Researcher: The target is a YCII-related domain-containing protein from Actinomycetes.

Target sequence: MQYLVSVIDELTGSATPAEMAAINAFNDRIRAEGHWVFAGGLAAPSTATVVDGRDGEPILTDGPFLESKEFLAGFWIIEAPDLDVAIRLAAEGSKHCNRRVEVRPFLVG

Starting nanobody: QVQLVETGGGLVQPGGSLRLSCTASGFTLLYNIITWYRQAPGKQRELVAVIDVLTGDTNYTDSVRGRFTISRDNTKNMVYLQMNSLKPEDTAVYYCNVFFQGSWGQGTQVTVSS

A model of the two together, with the target as the first chain:
Amino acid sequence: MQYLVSVIDELTGSATPAEMAAINAFNDRIRAEGHWVFAGGLAAPSTATVVDGRDGEPILTDGPFLESKEFLAGFWIIEAPDLDVAIRLAAEGSKHCNRRVEVRPFLVG
Amino acid sequence: QVQLVETGGGLVQPGGSLRLSCTASGFTLLYNIITWYRQAPGKQRELVAVIDVLTGDTNYTDSVRGRFTISRDNTKNMVYLQMNSLKPEDTAVYYCNVFFQGSWGQGTQVTVSS
Repeated sequence: MQYLVSVIDELTGSATPAEMAAINAFNDRIRAEGHWVFAGGLAAPSTATVVDGRDGEPILTDGPFLESKEFLAGFWIIEAPDLDVAIRLAAEGSKHCNRRVEVRPFLVG
Repeated sequence: QVQLVETGGGLVQPGGSLRLSCTASGFTLLYNIITWYRQAPGKQRELVAVIDVLTGDTNYTDSVRGRFTISRDNTKNMVYLQMNSLKPEDTAVYYCNVFFQGSWGQGTQVTVSS
């Protein structure tokens, strides 16, 4: 079963070099263990564009869709047998990136 | 998996310089954080330098600060590591990687010896 593990950040800067090294080592391990599906860091919310194509020509608005102190900084998509394993992996990811994370199961297809 | 290609390694005397290049095929480095790592024989891979390609912000491990410079050329989709005042302790295989999602390539060997 796949889970989205979202990294929650605030108005602070990028990860420190020590945090980056710890995240890299964690990623290497979960790849070797077969839990890694995909992961990505996201650019700052200021680079976002909201696109609304529901009615006629698309409407484009600069910035993130929600004005908030907290934002999505990056994510993992992980493979785990159940939520208990997914939460254990997410707790390690949270520790290594020194940020809170959110675990959300994918819809089963 | 995302992988970068490293070039520019070689043999150099202490005090010498080399410039390493990091390139991507099929994707842009622009919204990415690019990292340089090195691995000496018998040691673990260690982070050396970081660049946020969008902002140009950089950081370095203490052992290379002031001697190494990471930089970008967005028009060529490349990142560089300029290595000056090289020491025997800098001898390693050097790797560049996309932070968070990249996998390891073959790297490029840097050898500093008299």

Modeller: Every structure and every change in binding here comes from prediction, not measurement.

Researcher: With each chain numbered sequentially, what does the nanobody edit Phe100Trp do? In CDR3, Phe100 lies against the target's strand residues Ala39 to Gly41 and Gly74 to Trp76, with a backbone hydrogen bond to Asn27.

Modeller: Predicted binding is stronger, and this mutant becomes the parent sequence. Trp100 keeps those contacts, reaches the target's Val7 and Ile23, and adds a backbone hydrogen bond to Asn24. The larger ring probably fills more of the space over the glycines, although contacts also shift elsewhere.

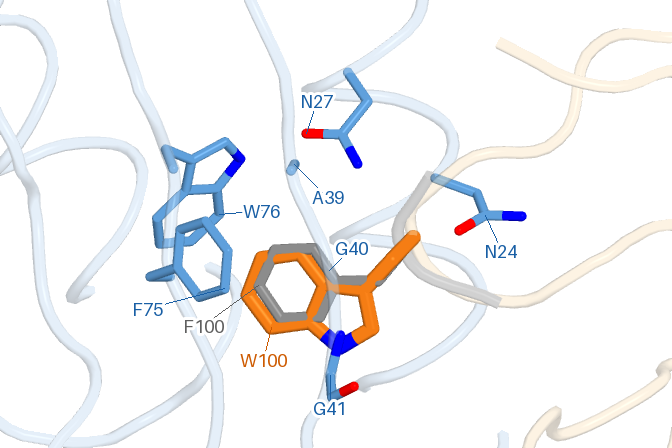
Phe100Trp, with the old side chain gray, the new one orange, and target residues including Asn24, Gly40 and Trp76 blue. In every panel, a dashed line is a polar contact in that particular model; the text goes by what most predictions agree on, which may be fewer bonds.

Researcher: Next door, Phe99 rests on the target's Ala15, Met20 and Ile23. What about Phe99Asp?

Modeller: It scores far below the parent sequence, and no reliable pose emerges. Swapping an aromatic ring for a short, charged group probably leaves that nonpolar patch poorly covered.

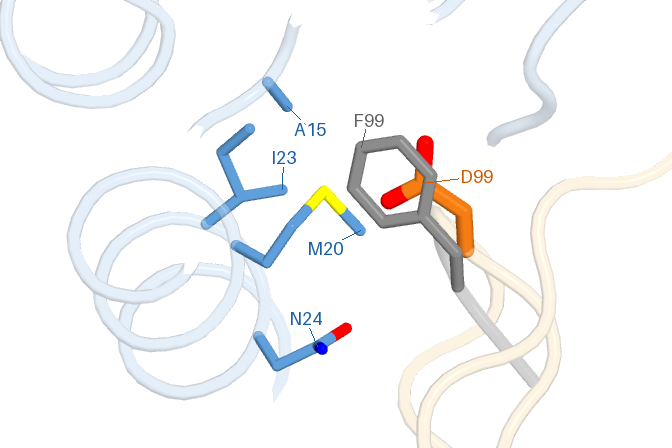
Phe99Asp beside target residues Ala15, Met20, Ile23 and Asn24.

Researcher: In CDR1, Ile33 contacts Met20 on the target's helix. How does Ile33Leu fare?

Modeller: The predicted effect is negative. Leu33 only grazes the methionine. Both side chains are hydrophobic and equal in size, so the position of the branch seems to matter.

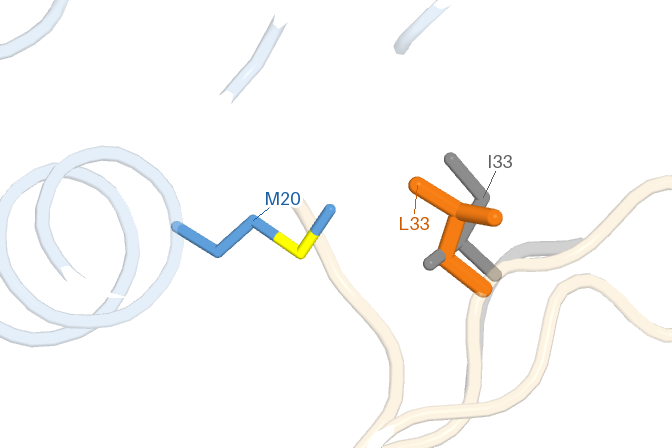
Ile33Leu with the target's Met20.

Researcher: Val50 in CDR2 also meets the target's Met20. What happens with Val50Thr?

Modeller: Predicted binding is essentially unchanged, and the parent sequence keeps valine. Thr50 makes only faint contact with the target's Pro17 and Met20. A neutral hydroxyl on a similarly shaped side chain appears tolerable here.

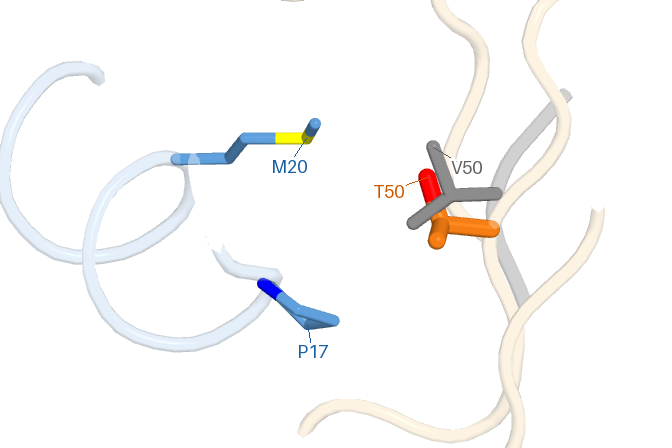
Val50Thr near target residues Pro17 and Met20.

Researcher: And Phe99Pro, replacing the ring that covers the target's Ala15, Met20 and Ile23?

Modeller: The modelled interaction gets much weaker, with no dependable placement of the nanobody. Proline offers less surface and restricts the backbone, and either could disrupt CDR3.

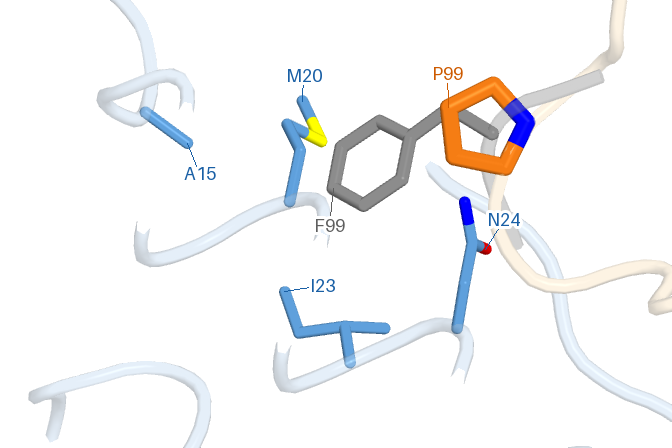
Phe99Pro with target residues Ala15, Met20, Ile23 and Asn24.

Researcher: Trp100 spans the target's strands and reaches its Ile23. What does Trp100Tyr give?

Modeller: That mutant comes out far behind in the prediction, and its pose is uncertain. Since phenylalanine also fits here, smaller size alone seems an incomplete explanation. Tyrosine's hydroxyl may be costly to bury in these largely nonpolar surroundings.

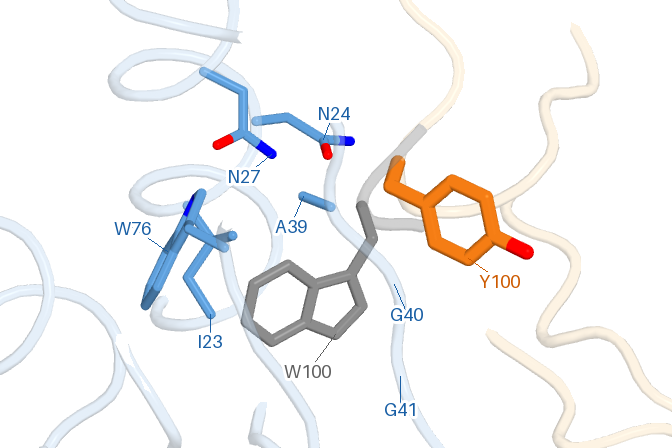
Trp100Tyr among target residues including Ile23, Ala39, Gly41 and Trp76.

Researcher: Thr35 in CDR1 just brushes the target's Met20. How about Thr35Ile?

Modeller: It scores above the parent sequence and is carried forward. Ile35 now sits against the methionine, suggesting that a longer, nonpolar side chain closes a small gap.

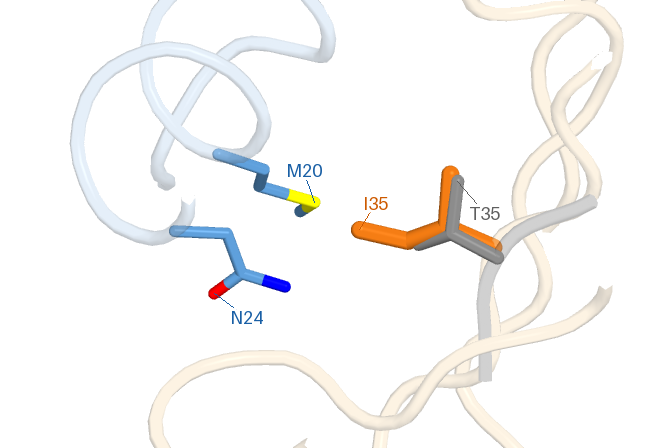
Thr35Ile beside target residues Met20 and Asn24.

Researcher: Val98 in CDR3 hydrogen-bonds through its backbone to the target's Asn24. What follows from Val98Thr?

Modeller: Predicted binding is much weaker. Thr98 hardly meets Asn24, and the binder's Trp100 loses both its bond to that residue and its contact with the target's Phe75. The binder's Tyr37 does gain a hydrogen bond to Asn24. Valine's side chain may help indirectly, by holding the loop in position.

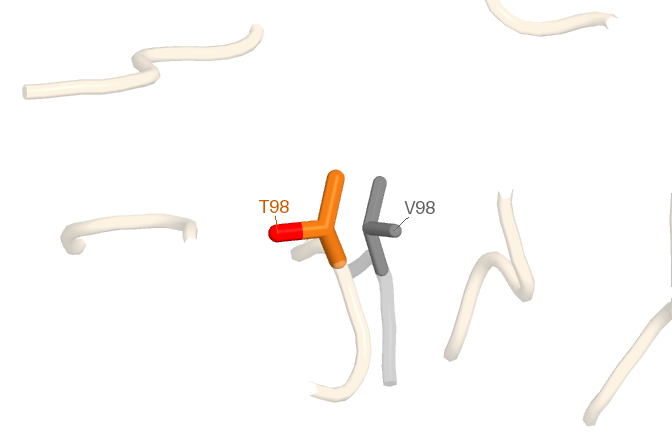
Val98Thr, with no target residue near enough to be drawn.

Researcher: What about Tyr31Phe and Ile35Tyr together in CDR1? Tyr31 has no consistent target contact, while Ile35 touches the target's Met20.

Modeller: The predicted effect is strongly negative, and no pose can be trusted. A bulky tyrosine at 35 might crowd the helix, but the two edits cannot be separated.

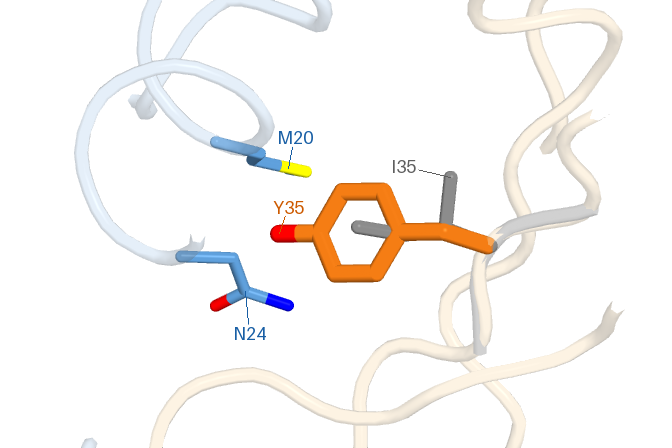
Ile35Tyr laid onto the earlier design's pose, with target residues Met20 and Asn24.

Researcher: Suppose CDR3 takes Phe99Trp and Gly102Val. Phe99 covers the target's Ala15, Met20 and Ile23, and Gly102 makes a backbone hydrogen bond to the target's Arg31.

Modeller: The modelled interaction gets stronger, and both edits enter the parent sequence. Trp99 covers the same patch and adds a hydrogen bond to the backbone of the target's Met20. Val102 retains the backbone bond while nestling against the target's Asn27, Arg31 and Trp36. Elsewhere, the framework gains contacts and the binder's Ile35 eases away from the methionine. The indole NH and the added valine surface could both help, though this mutant cannot apportion the gain.

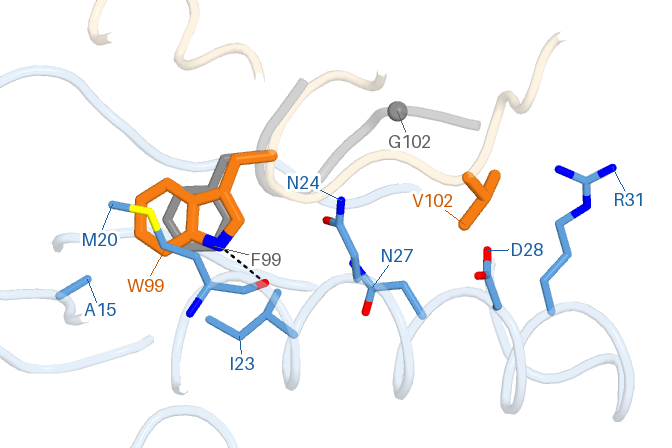
Phe99Trp and Gly102Val with target residues including Met20, Ile23, Asn27 and Arg31.

Researcher: How do Ile35Val and Trp99Tyr fare together? Ile35 now skims the target's Met20 and Asn24, and Trp99 has that nonpolar patch and hydrogen bond.

Modeller: The pair scores far below the parent sequence. Tyr99 still meets the target's Met20 and Ile23 but loses Ala15 and the hydrogen bond, while Val35 only grazes Met20. The losses at 99 are a plausible cause, though shortening residue 35 may contribute.

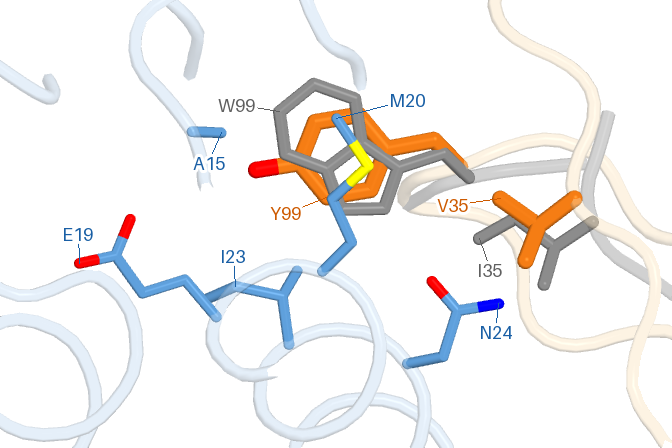
Trp99Tyr and Ile35Val near target residues including Ala15, Met20 and Ile23.

Researcher: In CDR3, Asn97 lightly touches the target's Asn24, and Val102 lies against its Asn27, Arg31 and Trp36. What of Asn97Met with Val102Phe?

Modeller: Predicted binding is far weaker, with no convincing arrangement of the complex. Either larger side chain could crowd the loop against the helix, but there are no contacts to confirm that.

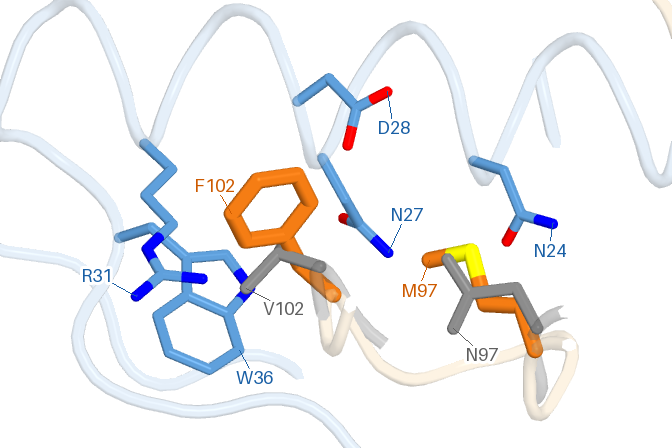
Val102Phe and Asn97Met with target residues including Asn24, Arg31 and Trp36.

Researcher: What does Val50Asp do to the spot where CDR2 meets the target's Met20?

Modeller: It comes out behind in the prediction. Asp50 still contacts the methionine, and the binder's Ile35 regains it, but Ile33 loses it and Asn59 leaves the target's Pro17. Given that threonine is tolerated, the likely cost is a full charge beside a nonpolar side chain.

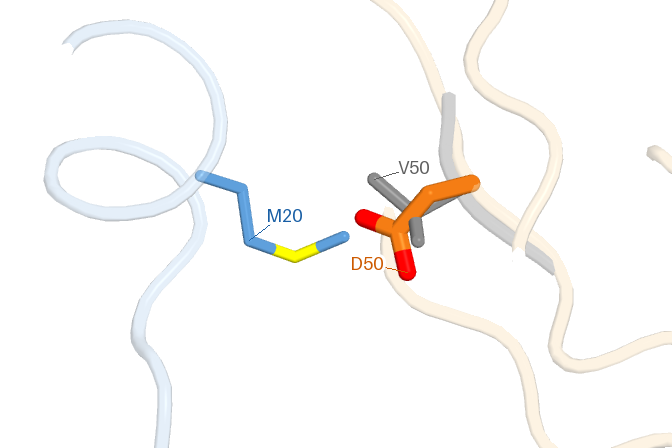
Val50Asp next to the target's Met20.

Researcher: And Val50Ala with Val102Leu? The first valine touches the target's Met20, the second its Asn27, Arg31 and Trp36.

Modeller: The modelled interaction gets much weaker. Ala50 scarcely reaches the methionine. Leu102 keeps its neighbours and adds the target's Asp28, but loses the backbone bond to Arg31. Either loss could be responsible, and touching an extra residue evidently need not help.

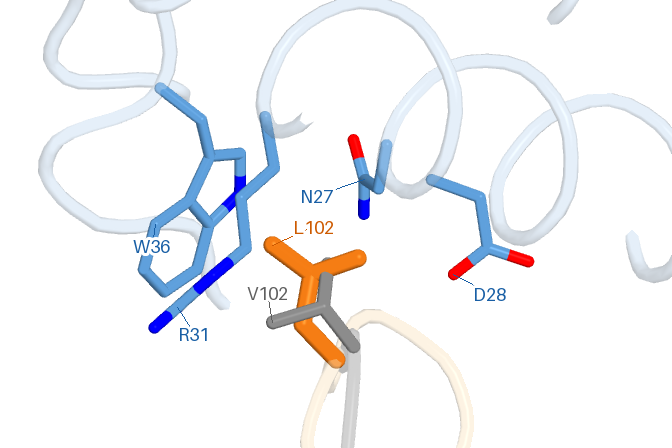
Val102Leu among target residues Asn27, Asp28, Arg31 and Trp36.

Researcher: Asn59 in CDR2 rests on the target's Pro17. What if Asn59Ile accompanies Val102Tyr, at the site beside the target's Arg31?

Modeller: The predicted effect is negative. Ile59 keeps the proline contact, and Tyr102 meets the same target residues as valine. It hydrogen-bonds to Arg31, though no longer through its backbone. That may reflect a less favorable loop position, but neither edit is isolated.

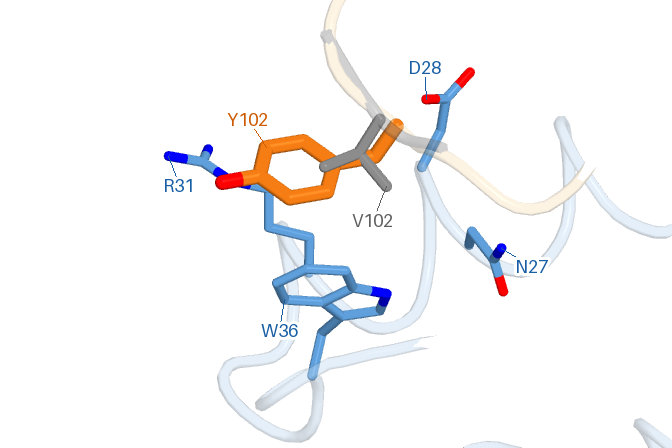
Val102Tyr with target residues Asn27, Asp28, Arg31 and Trp36.

Researcher: How about Ile35Pro with Asn59Leu? Ile35 brushes the target's Met20 and Asn24, and Asn59 contacts its Pro17.

Modeller: This mutant comes out far behind in the prediction. Leu59 keeps its contact, and Pro35 only skims Asn24. In the framework, Leu47 parts from the target's Ala21, and Trp104 no longer lies snugly against its Asp28. Proline may distort the binder's strand and shift that face, although leucine could share the blame.

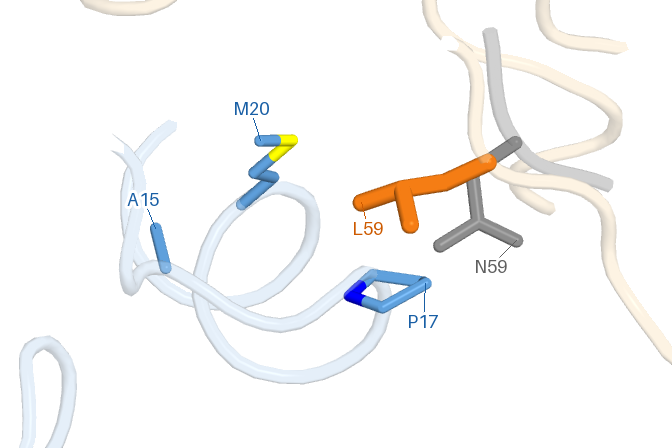
Asn59Leu near target residues Ala15, Pro17 and Met20.

Researcher: What does Val102Gly do alone, at the position contacting the target's Asn27, Arg31 and Trp36?

Modeller: It scores far below the parent sequence. Gly102 hardly reaches Arg31 and lacks the backbone bond, and the binder's Gln101 loses its hydrogen bond to the backbone of the target's Ala39. This isolates valine's contribution when Trp99 is present: it probably both supplies surface and steadies the loop.

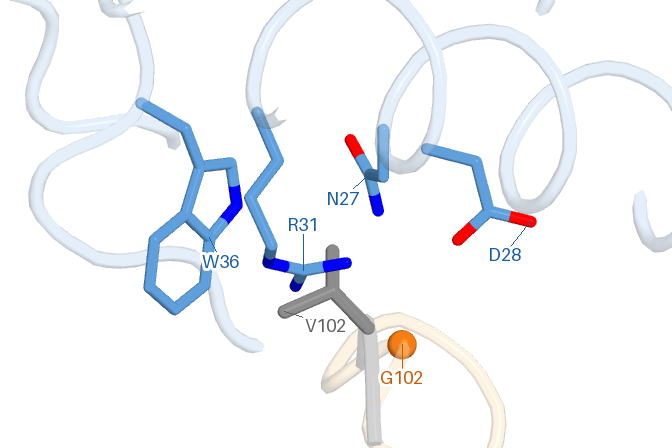
Val102Gly beside target residues Asn27, Asp28, Arg31 and Trp36.

Researcher: Which design is best overall?

Modeller: The one carrying Thr35Ile, Phe99Trp, Phe100Trp and Gly102Val. Its predicted binding is much stronger than the starting nanobody's, with moderate confidence in the modelled interface.

Final sequence: QVQLVETGGGLVQPGGSLRLSCTASGFTLLYNIIIWYRQAPGKQRELVAVIDVLTGDTNYTDSVRGRFTISRDNTKNMVYLQMNSLKPEDTAVYYCNVWWQVSWGQGTQVTVSS

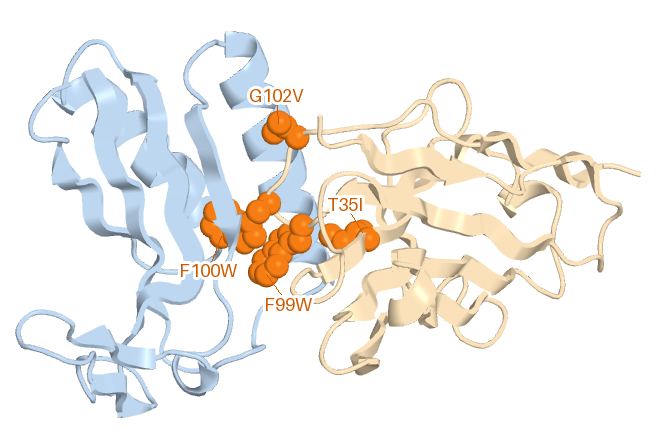
The whole final complex, with the target pale blue, the binder pale orange, and side chains that differ from the start as orange spheres.

Researcher: So what does this target want from a binder?

Modeller: The predictions favor a CDR3 that combines nonpolar bulk with backbone hydrogen bonds to the target's Asn24, Asn27 and Arg31. Tryptophan at binder position 100 covers the glycine-rich strand surface, and valine suits 102. Position 99 favors an aromatic ring over the target's Ala15, Met20 and Ile23, though tryptophan has no separately shown advantage over phenylalanine. Valine at 98 appears to support the loop.

Around the target's Met20, the predictions favor isoleucine at binder positions 33 and 35, and valine or threonine at 50. The framework completes the modelled interface: Tyr37 hydrogen-bonds to the target's Asn24, Leu47 covers its Pro17 and Ala21, and its Asp28 takes a salt bridge from Arg45 and a hydrogen bond from Trp104.

In the binder, the predictions argue against aspartate at 50 or 99, proline at 99, leucine at 33, threonine at 98, tyrosine at 100 and glycine at 102. Residues larger than valine at 102, and tyrosine, valine or proline at 35, also look unfavorable, but that evidence comes only from paired edits.